The target is a RES domain-containing protein from Clavibacter, possibly just one domain of it, and the binder is a 122-residue nanobody.

Target sequence: MPDYVRFQSAVPNRRGTFPGVFALADGLRLSGMLSDEEGEWMDAANARASESYADPRSVDPECYDRVLNPGARAWFLASATDLLAFTADYLALLDRHDVPWQELRTRTPGRIVYADDVQVIATPHTIDDWPFR

Starting nanobody: QVQLQESGGGLVQPGGSLRLSCAASGYIGSNVVMNWVRQAPGEGREWVSGILWSKGKTYYADSVKGRFTIARDNVKNTLYLLMDSLKSDDTAVYYCARLASRITRSDSYWYWGQGTQVTVSS

Computed backbone of the complex, before any changes:
């Protein structure tokens, strides 16, 4: 099995979940924390990502369905060096804004519901260990 | 190989105070949040508070903000929770917990302690 990497919040949100790096970055924009320069950078970076990588929801609309695939989340293949390097710029943005994040690594991300050559969407085997509230 | 052991629980009256401790064996990494989580009888687990181990930044659930204080001692490798103004709703088993940075098993991403009982009697 490949080795998988996820970058996510180091603290739970109000729903008791741990959003991934891109959701955290989007949260900074939605809360008005980004400078104009940072916002322009993120627009350009998001556009490059859309051109370079598939959106799993466009391929499998049910991959994040909360009933069919509870707790589904993305994991990058550790071998996806371009995607990991691309992600590092978002992590630097989080660091500049003191948004705490952590790196997780596993060979067993759960039941894989979507896969391509750079990422998988997987439902965890045990979701009730996840703090809620 | 991280092991977590809580202590300091007990029976207190409403308005009282307790200090919980969690001794950690093993390395706590620089980007790790150490957490207190509680579970009341018949309820799901509730996140209470967290501290970013390297920098000391603290986070609190709204239900405990202003009453509870999380702290750590890097020398003793120990996490604390000072609980003031305790209410009956604070009655629960309190666990210290952290996410594993490398998940080698499919059934849990968390290291948990055994828990310590806090009872706020009416």
């Amino acid at each position: 099995m490949p080795d998988y990497v996820r970058f996510q919040s180091a603290v739970p949100n109000r729903r008791g979940t741990f959003p991934g790096v891109f959701a955290l970055a989007d949260g900074l924009r939605l809360s008005g924390m980004l400078s104009d320069e940072e916002g322009e950078w993120m627009d350009a970076a998001n556009a490059r990502a859309s051109e370079s990588y598939a959106d799993p929801r466009s391929v499998d609309p049910e991959c994040y369905d909360r009933v069919l695939n509870p707790g589904a989340r993305a994991w990058f293949l550790a071998s996806a060096t371009d995607l990991l390097a691309f992600t590092a710029d978002y992590l630097a943005l989080l660091d500049r804004h003191d948004v705490p994040w952590q790196e997780l690594r596993t060979r067993t991300p759960g039941r894989i519901v979507y896969a391509d050559d750079v990422q998988v969407i997987a439902t965890p085997h045990t979701i009730d260990d996840w703090p809620f509230r | 190989q991280v092991q977590l052991q809580e202590s300091g629980g007990g029976l207190v009256q409403p308005g009282g105070s307790l200090r919980l401790s969690c001794a950690a064996s093993g390395y706590i990494g620089s980007n790790v949040v150490m957490n207190w989580v509680r579970q009341a009888p018949g309820e799901g687990r509730e996140w209470v508070s967290g501290i970013l181990w390297s920098k000391g930044k603290t986070y609190y659930a709204d239900s405990v903000k202003g009453r509870f204080t999380i702290a750590r001692d890097n020398v003793k490798n120990t996490l604390y929770l000072l609980m003031d103004s305790l209410k009956s709703d604070d009655t629960a088993v309190y666990y210290c917990a952290r996410l594993a940075s490398r998940i080698t098993r499919s059934d849990s991403y968390w290291y948990w302690g055994q828990g310590t009982q806090v009872t706020v009697s009416s």

The site includes a target strand running from Trp101 to Thr106, nonpolar loop residues such as Val11, Pro12, Phe18 and Pro100, and the target's C-terminal stretch. In the starting design, the nanobody's third binding loop, CDR3, pairs with that strand through backbone hydrogen bonds, while CDR1, CDR2 and the framework rest against the target's loops. Residues are numbered sequentially along each chain, not by an antibody scheme. Every structure and every effect on binding described here comes from computation rather than experiment.

The first variant combines Lys57Arg in CDR2 with Arg102Ser in CDR3, and is predicted to bind worse than the starting design. Binder Lys57 only grazes target Asp98, whereas binder Arg102 forms a salt bridge with target Asp3 and lies against target Arg105. Losing that bridge is a plausible cost, but the variant cannot be placed reliably and the two effects cannot be separated. Neither mutation is kept.

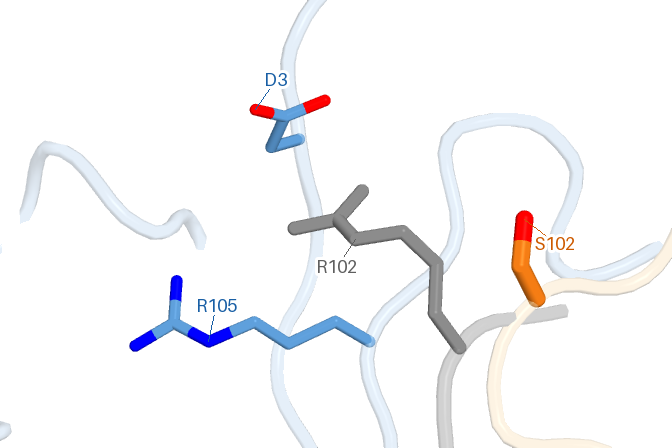
Arg102Ser beside target Asp3 and Arg105, with the old side chain gray, the new one orange and target residues blue. Only one of the repeated predictions is pictured each time, with dashes for its possible hydrogen bonds; only those that persist from model to model count as bonds in the text.

Arg105Ser with Ser106Thr, both in CDR3, leaves the modelled complex about as stable as before. The serine at binder position 105 packs against target Thr108 and makes a backbone hydrogen bond to it, where arginine hardly made contact. Binder position 106 has no lasting partner either way. The added contacts bring no clear benefit, so the starting design stays.

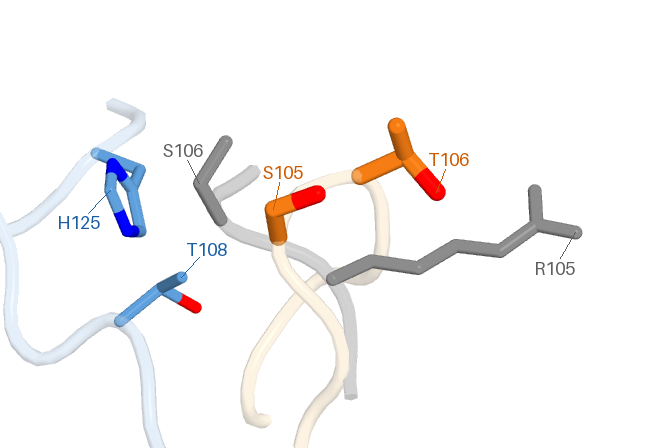
Arg105Ser and Ser106Thr, with target Thr108 and His125.

Ala100Arg in CDR3 produces tighter predicted binding. Alanine and arginine both merely brush target Leu104, and the one new feature, binder Arg102 approaching the similarly charged target Arg107, would not ordinarily help. The contacts do not explain the gain. This variant becomes the best design so far.

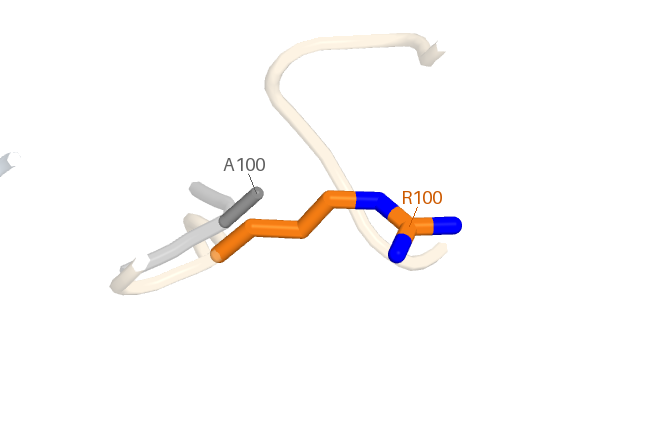
Ala100Arg, with no target residue close enough to be drawn.

Following Leu99Thr and Tyr109Lys in CDR3, predicted binding is reduced. Binder position 99 trades packing against target Gln102 for a hydrogen bond, while the lysine finds nothing to replace the tyrosine's contact with target Asp129. The whole nanobody also shifts, with its Trp110 leaving target Phe132 and meeting target Trp130. Neither mutation can be singled out, and both are dropped.

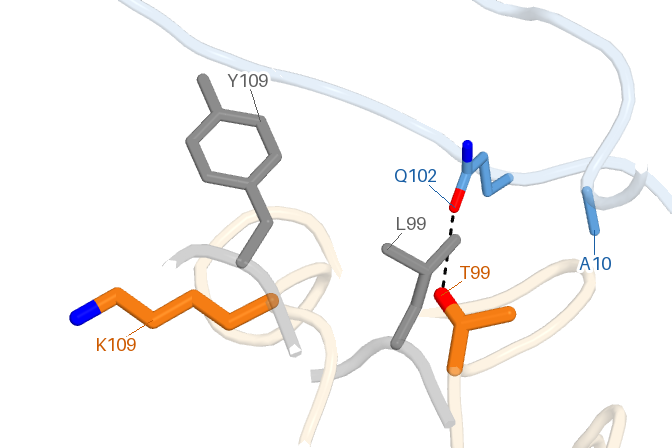
Leu99Thr and Tyr109Lys, with the old binder laid onto the new pose and target Ala10 and Gln102 drawn.

Next to the best design so far, the Tyr109Gln variant is expected to bind about equally well. Glutamine only skims target Asp129, against which the tyrosine rested, so the ring's packing seems to contribute little in this setting. The tyrosine is retained.

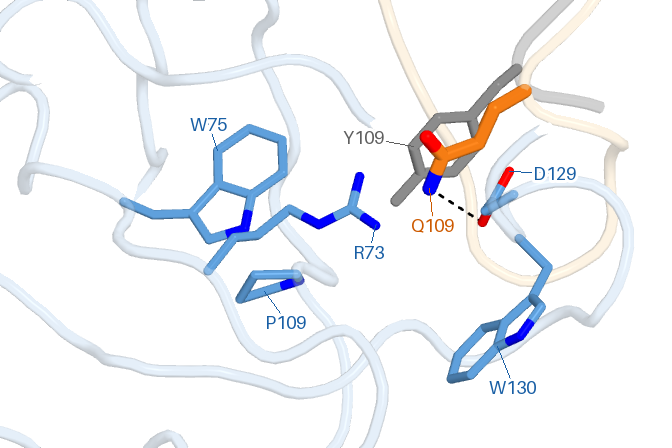
Tyr109Gln among target Arg73, Trp75, Asp129 and Trp130.

Val33Ile in CDR1 destabilizes the modelled complex. Valine sits against target Ala10 and Val11, but isoleucine keeps only the Ala10 contact. It is just one carbon larger, which suggests a snug spot where shape matters more than added hydrophobic bulk. A new salt bridge between binder Glu46 and target Arg133 does not compensate, and valine stays.

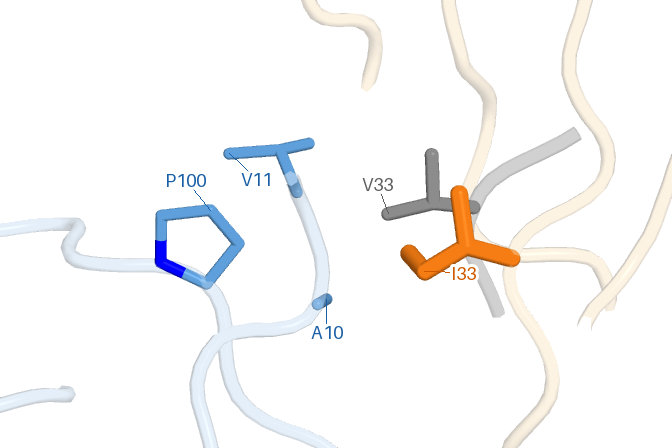
Val33Ile near target Ala10, Val11 and Pro100.

Tyr59Val in CDR2, together with Ser108Asn in CDR3, gives looser predicted binding. Valine still meets target Val11 and Pro100, and asparagine, like serine, scarcely reaches target Asp129. A small side chain may cover the nonpolar patch less fully than a ring does, although the paired change leaves this uncertain. Both mutations are discarded.

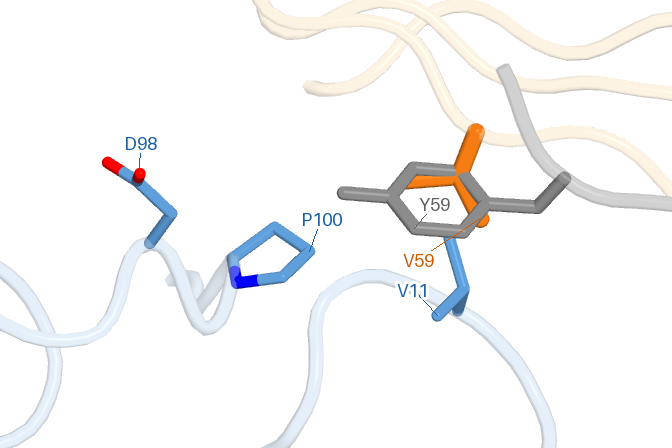
Tyr59Val with target Val11, Asp98 and Pro100.

After Arg105Tyr in the binder, computed binding is weaker. In the best design so far, this arginine lies along target Thr108 and His125 and makes a backbone hydrogen bond to Thr108. Tyrosine preserves only the packing against Thr108, perhaps because a rigid ring fits this spot poorly. It is not adopted.

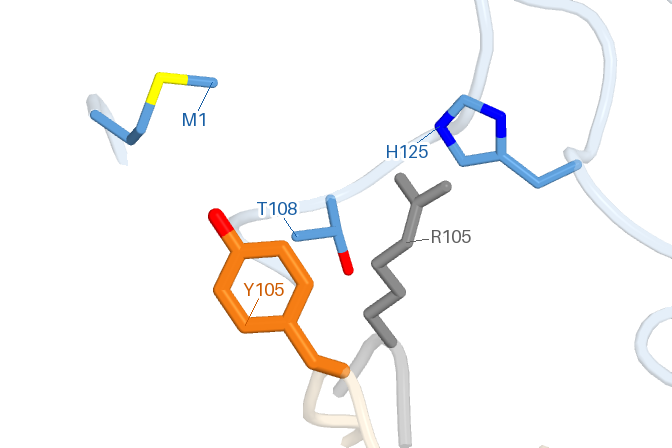
Arg105Tyr near target Met1, Thr108 and His125.

The binder's Arg105Gln variant is predicted to bind about as well as the best design so far. Glutamine maintains the backbone hydrogen bond and the packing against both target Thr108 and His125. A flexible, neutral side chain apparently serves as well as a charged one here. With nothing gained, arginine remains.

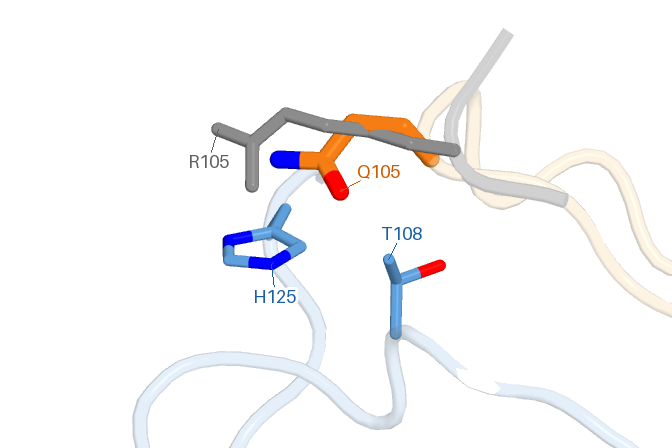
Arg105Gln beside target Thr108 and His125.

Arg100Ala with Arg105Ser makes the modelled complex less stable. Binder position 100 still only brushes target Leu104, and the serine holds no consistent contact with the target. Undoing the earlier gain at position 100 is the likelier cause, since Arg105Ser was tolerated alongside Ser106Thr, though the lost contacts may contribute. Both arginines stay.

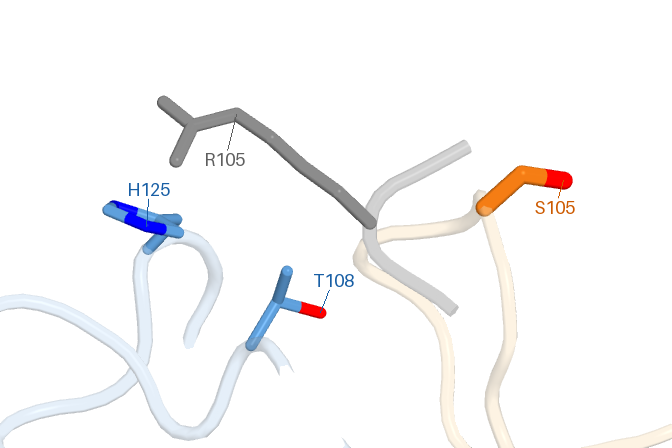
Arg105Ser with target Thr108 and His125.

Arg102Asn in the binder produces looser predicted binding. The shorter, neutral asparagine gives up the salt bridge to target Asp3 and most of the contact with target Arg105. Removing a positive charge near target Arg107 might seem attractive, but reach and packing appear to matter more. The mutation is dropped.

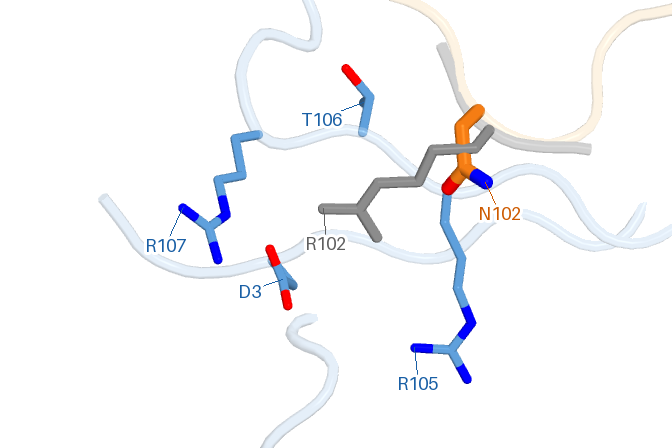
Arg102Asn among target Asp3, Arg105, Thr106 and Arg107.

Following Lys57Arg and Arg105Ser, predicted binding is essentially unaltered. Either basic residue at binder position 57 only grazes target Asp98. The serine loses the packing against target Thr108 and His125 but keeps the backbone hydrogen bond. Neither mutation is carried forward, but the tolerance of Lys57Arg here points to Arg102Ser as the probable liability in the first variant.

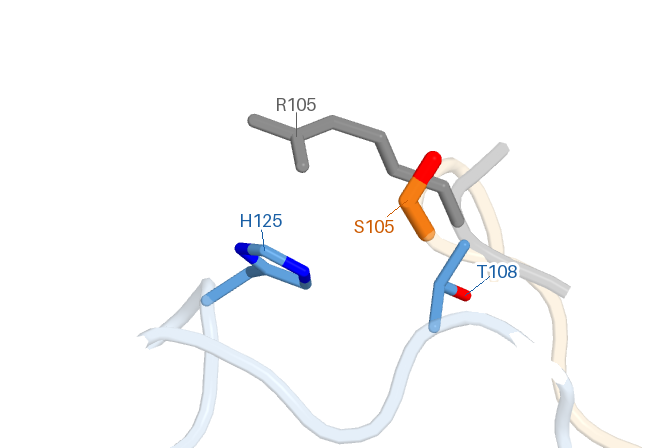
Arg105Ser next to target Thr108 and His125.

Compared with the best design so far, the Trp110Gln variant is predicted to bind far worse. This CDR3 tryptophan nestles against target Phe18, Pro131 and Phe132, a nonpolar cluster well suited to its broad ring system. With the smaller, polar glutamine, no dependable binding arrangement emerges. The tryptophan probably acts as an anchor, and it is kept.

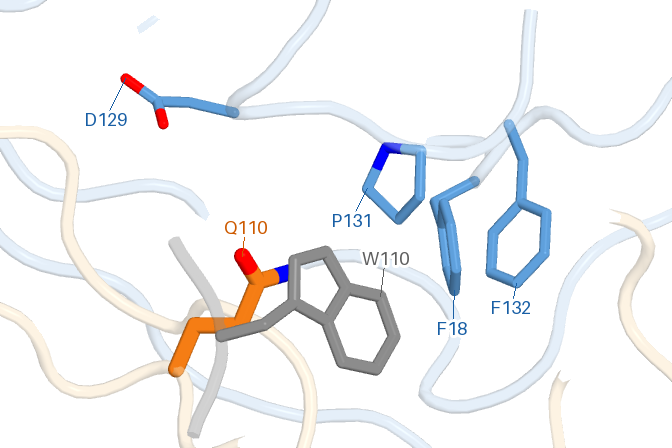
Trp110Gln laid onto the earlier design's pose, with target Phe18, Asp129, Pro131 and Phe132.

Ile103Gln in CDR3 destabilizes the computed complex. Both residues make the same backbone hydrogen bonds to target Arg105 and Thr106, so the contacts offer no explanation. One possibility is that isoleucine, which branches close to the backbone, favors the extended shape needed to pair with a strand. Isoleucine stays.

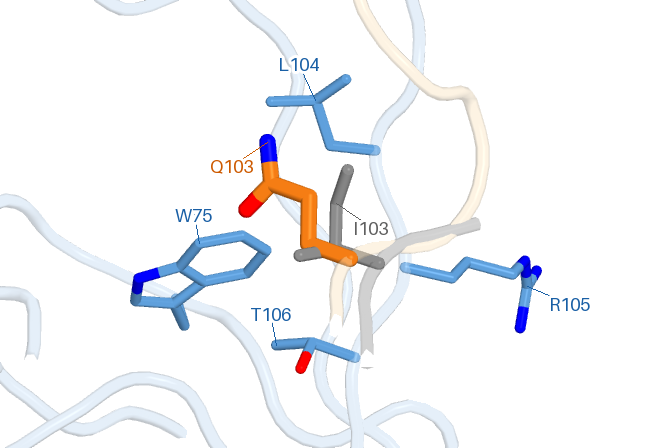
Ile103Gln alongside target Trp75, Leu104, Arg105 and Thr106.

Leu99Pro and Arg102Tyr, both in CDR3, produce far tighter predicted binding. The tyrosine replaces the salt bridge to target Asp3 with a hydrogen bond, lies against target Arg105 and Thr106, and hydrogen-bonds to the backbone of target Arg107. It plausibly supplies the reach that asparagine lacked without putting a positive charge among the target's arginines. Proline touches target Gln102 less than leucine did but may stiffen the loop, and binder Tyr109 gains contact with target Leu104. Neither mutation is tested alone, so the credit belongs to the pair, and both enter the best design so far.

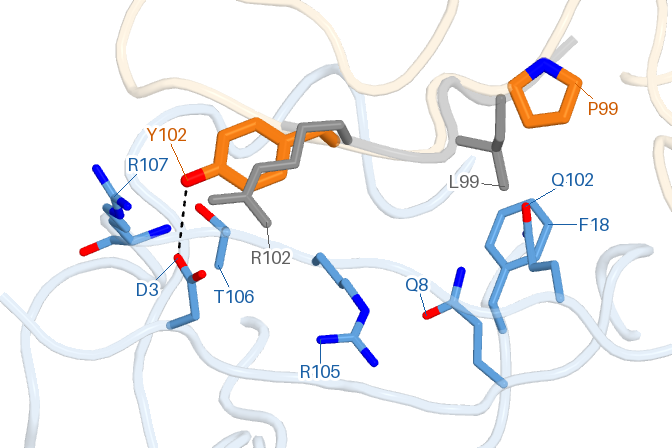
Leu99Pro and Arg102Tyr, with target residues including Asp3, Gln102, Arg105, Thr106 and Arg107.

After Tyr59Asp in CDR2, predicted binding is greatly reduced. The tyrosine covers target Val11 and Pro100, whereas aspartate makes no stable contact, and binder Trp47 also loses its hold on Val11. A short, charged side chain is probably a poor match for this nonpolar patch, especially with target Asp98 nearby. Together with the variant carrying Tyr59Val, this suggests a preference for a broad, uncharged ring. The tyrosine is retained.

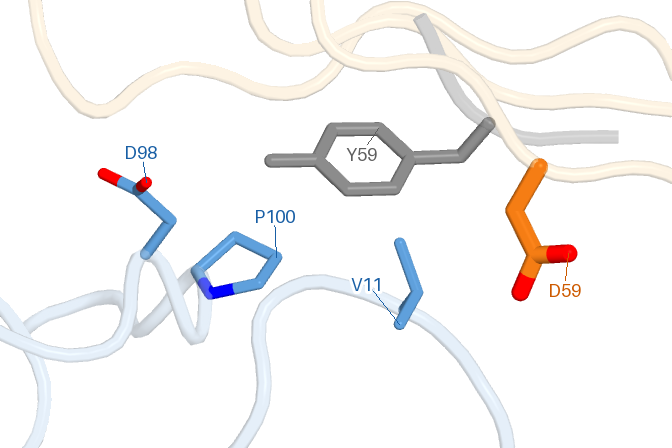
Tyr59Asp near target Val11, Asp98 and Pro100.

The best design overall carries Leu99Pro, Ala100Arg and Arg102Tyr. It is predicted to bind far better than the starting nanobody, with moderate confidence in the modelled interface.

Final nanobody: QVQLQESGGGLVQPGGSLRLSCAASGYIGSNVVMNWVRQAPGEGREWVSGILWSKGKTYYADSVKGRFTIARDNVKNTLYLLMDSLKSDDTAVYYCARPRSYITRSDSYWYWGQGTQVTVSS

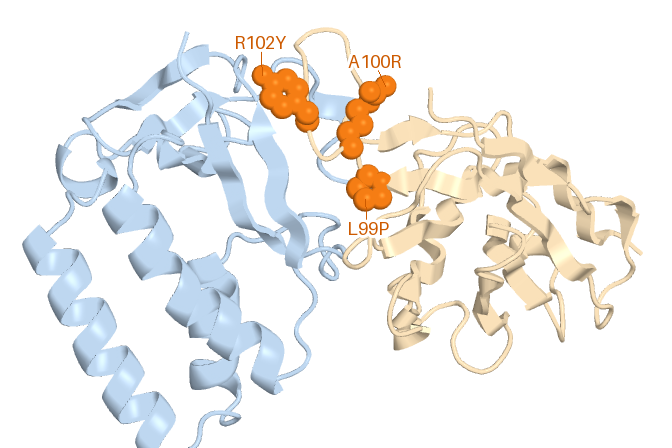
The final complex, with the target pale blue, the binder pale orange and the side chains changed by Leu99Pro, Ala100Arg and Arg102Tyr as orange spheres.

Against this target, the predictions favor a CDR3 whose Ser101 and Ile103 pair with the backbone of target Arg105, supported by nonpolar packing. Binder Trp110 supplies a large aromatic surface for target Phe18 and Phe132, binder Tyr59 covers target Val11 and Pro100, and a compact valine at binder position 33 fits against target Ala10. The framework adds Trp47 packing and salt bridges from Glu43 and Asp62 to target Arg133 and Arg14, respectively, though no variant tests these. At binder position 102, the preference is for a side chain that reaches target Asp3 and packs along the strand, best met by tyrosine in combination with Pro99. Arginine is favored over alanine at binder position 100, for reasons the contacts do not reveal.

The binder has some freedom elsewhere, tolerating arginine at 57, glutamine or serine at 105, and glutamine at 109. The predictions argue against a short polar residue at 102, isoleucine at 33, glutamine at 103 and tyrosine at 105, and most strongly against exchanging the aromatic rings at 59 and 110 for smaller charged or polar groups.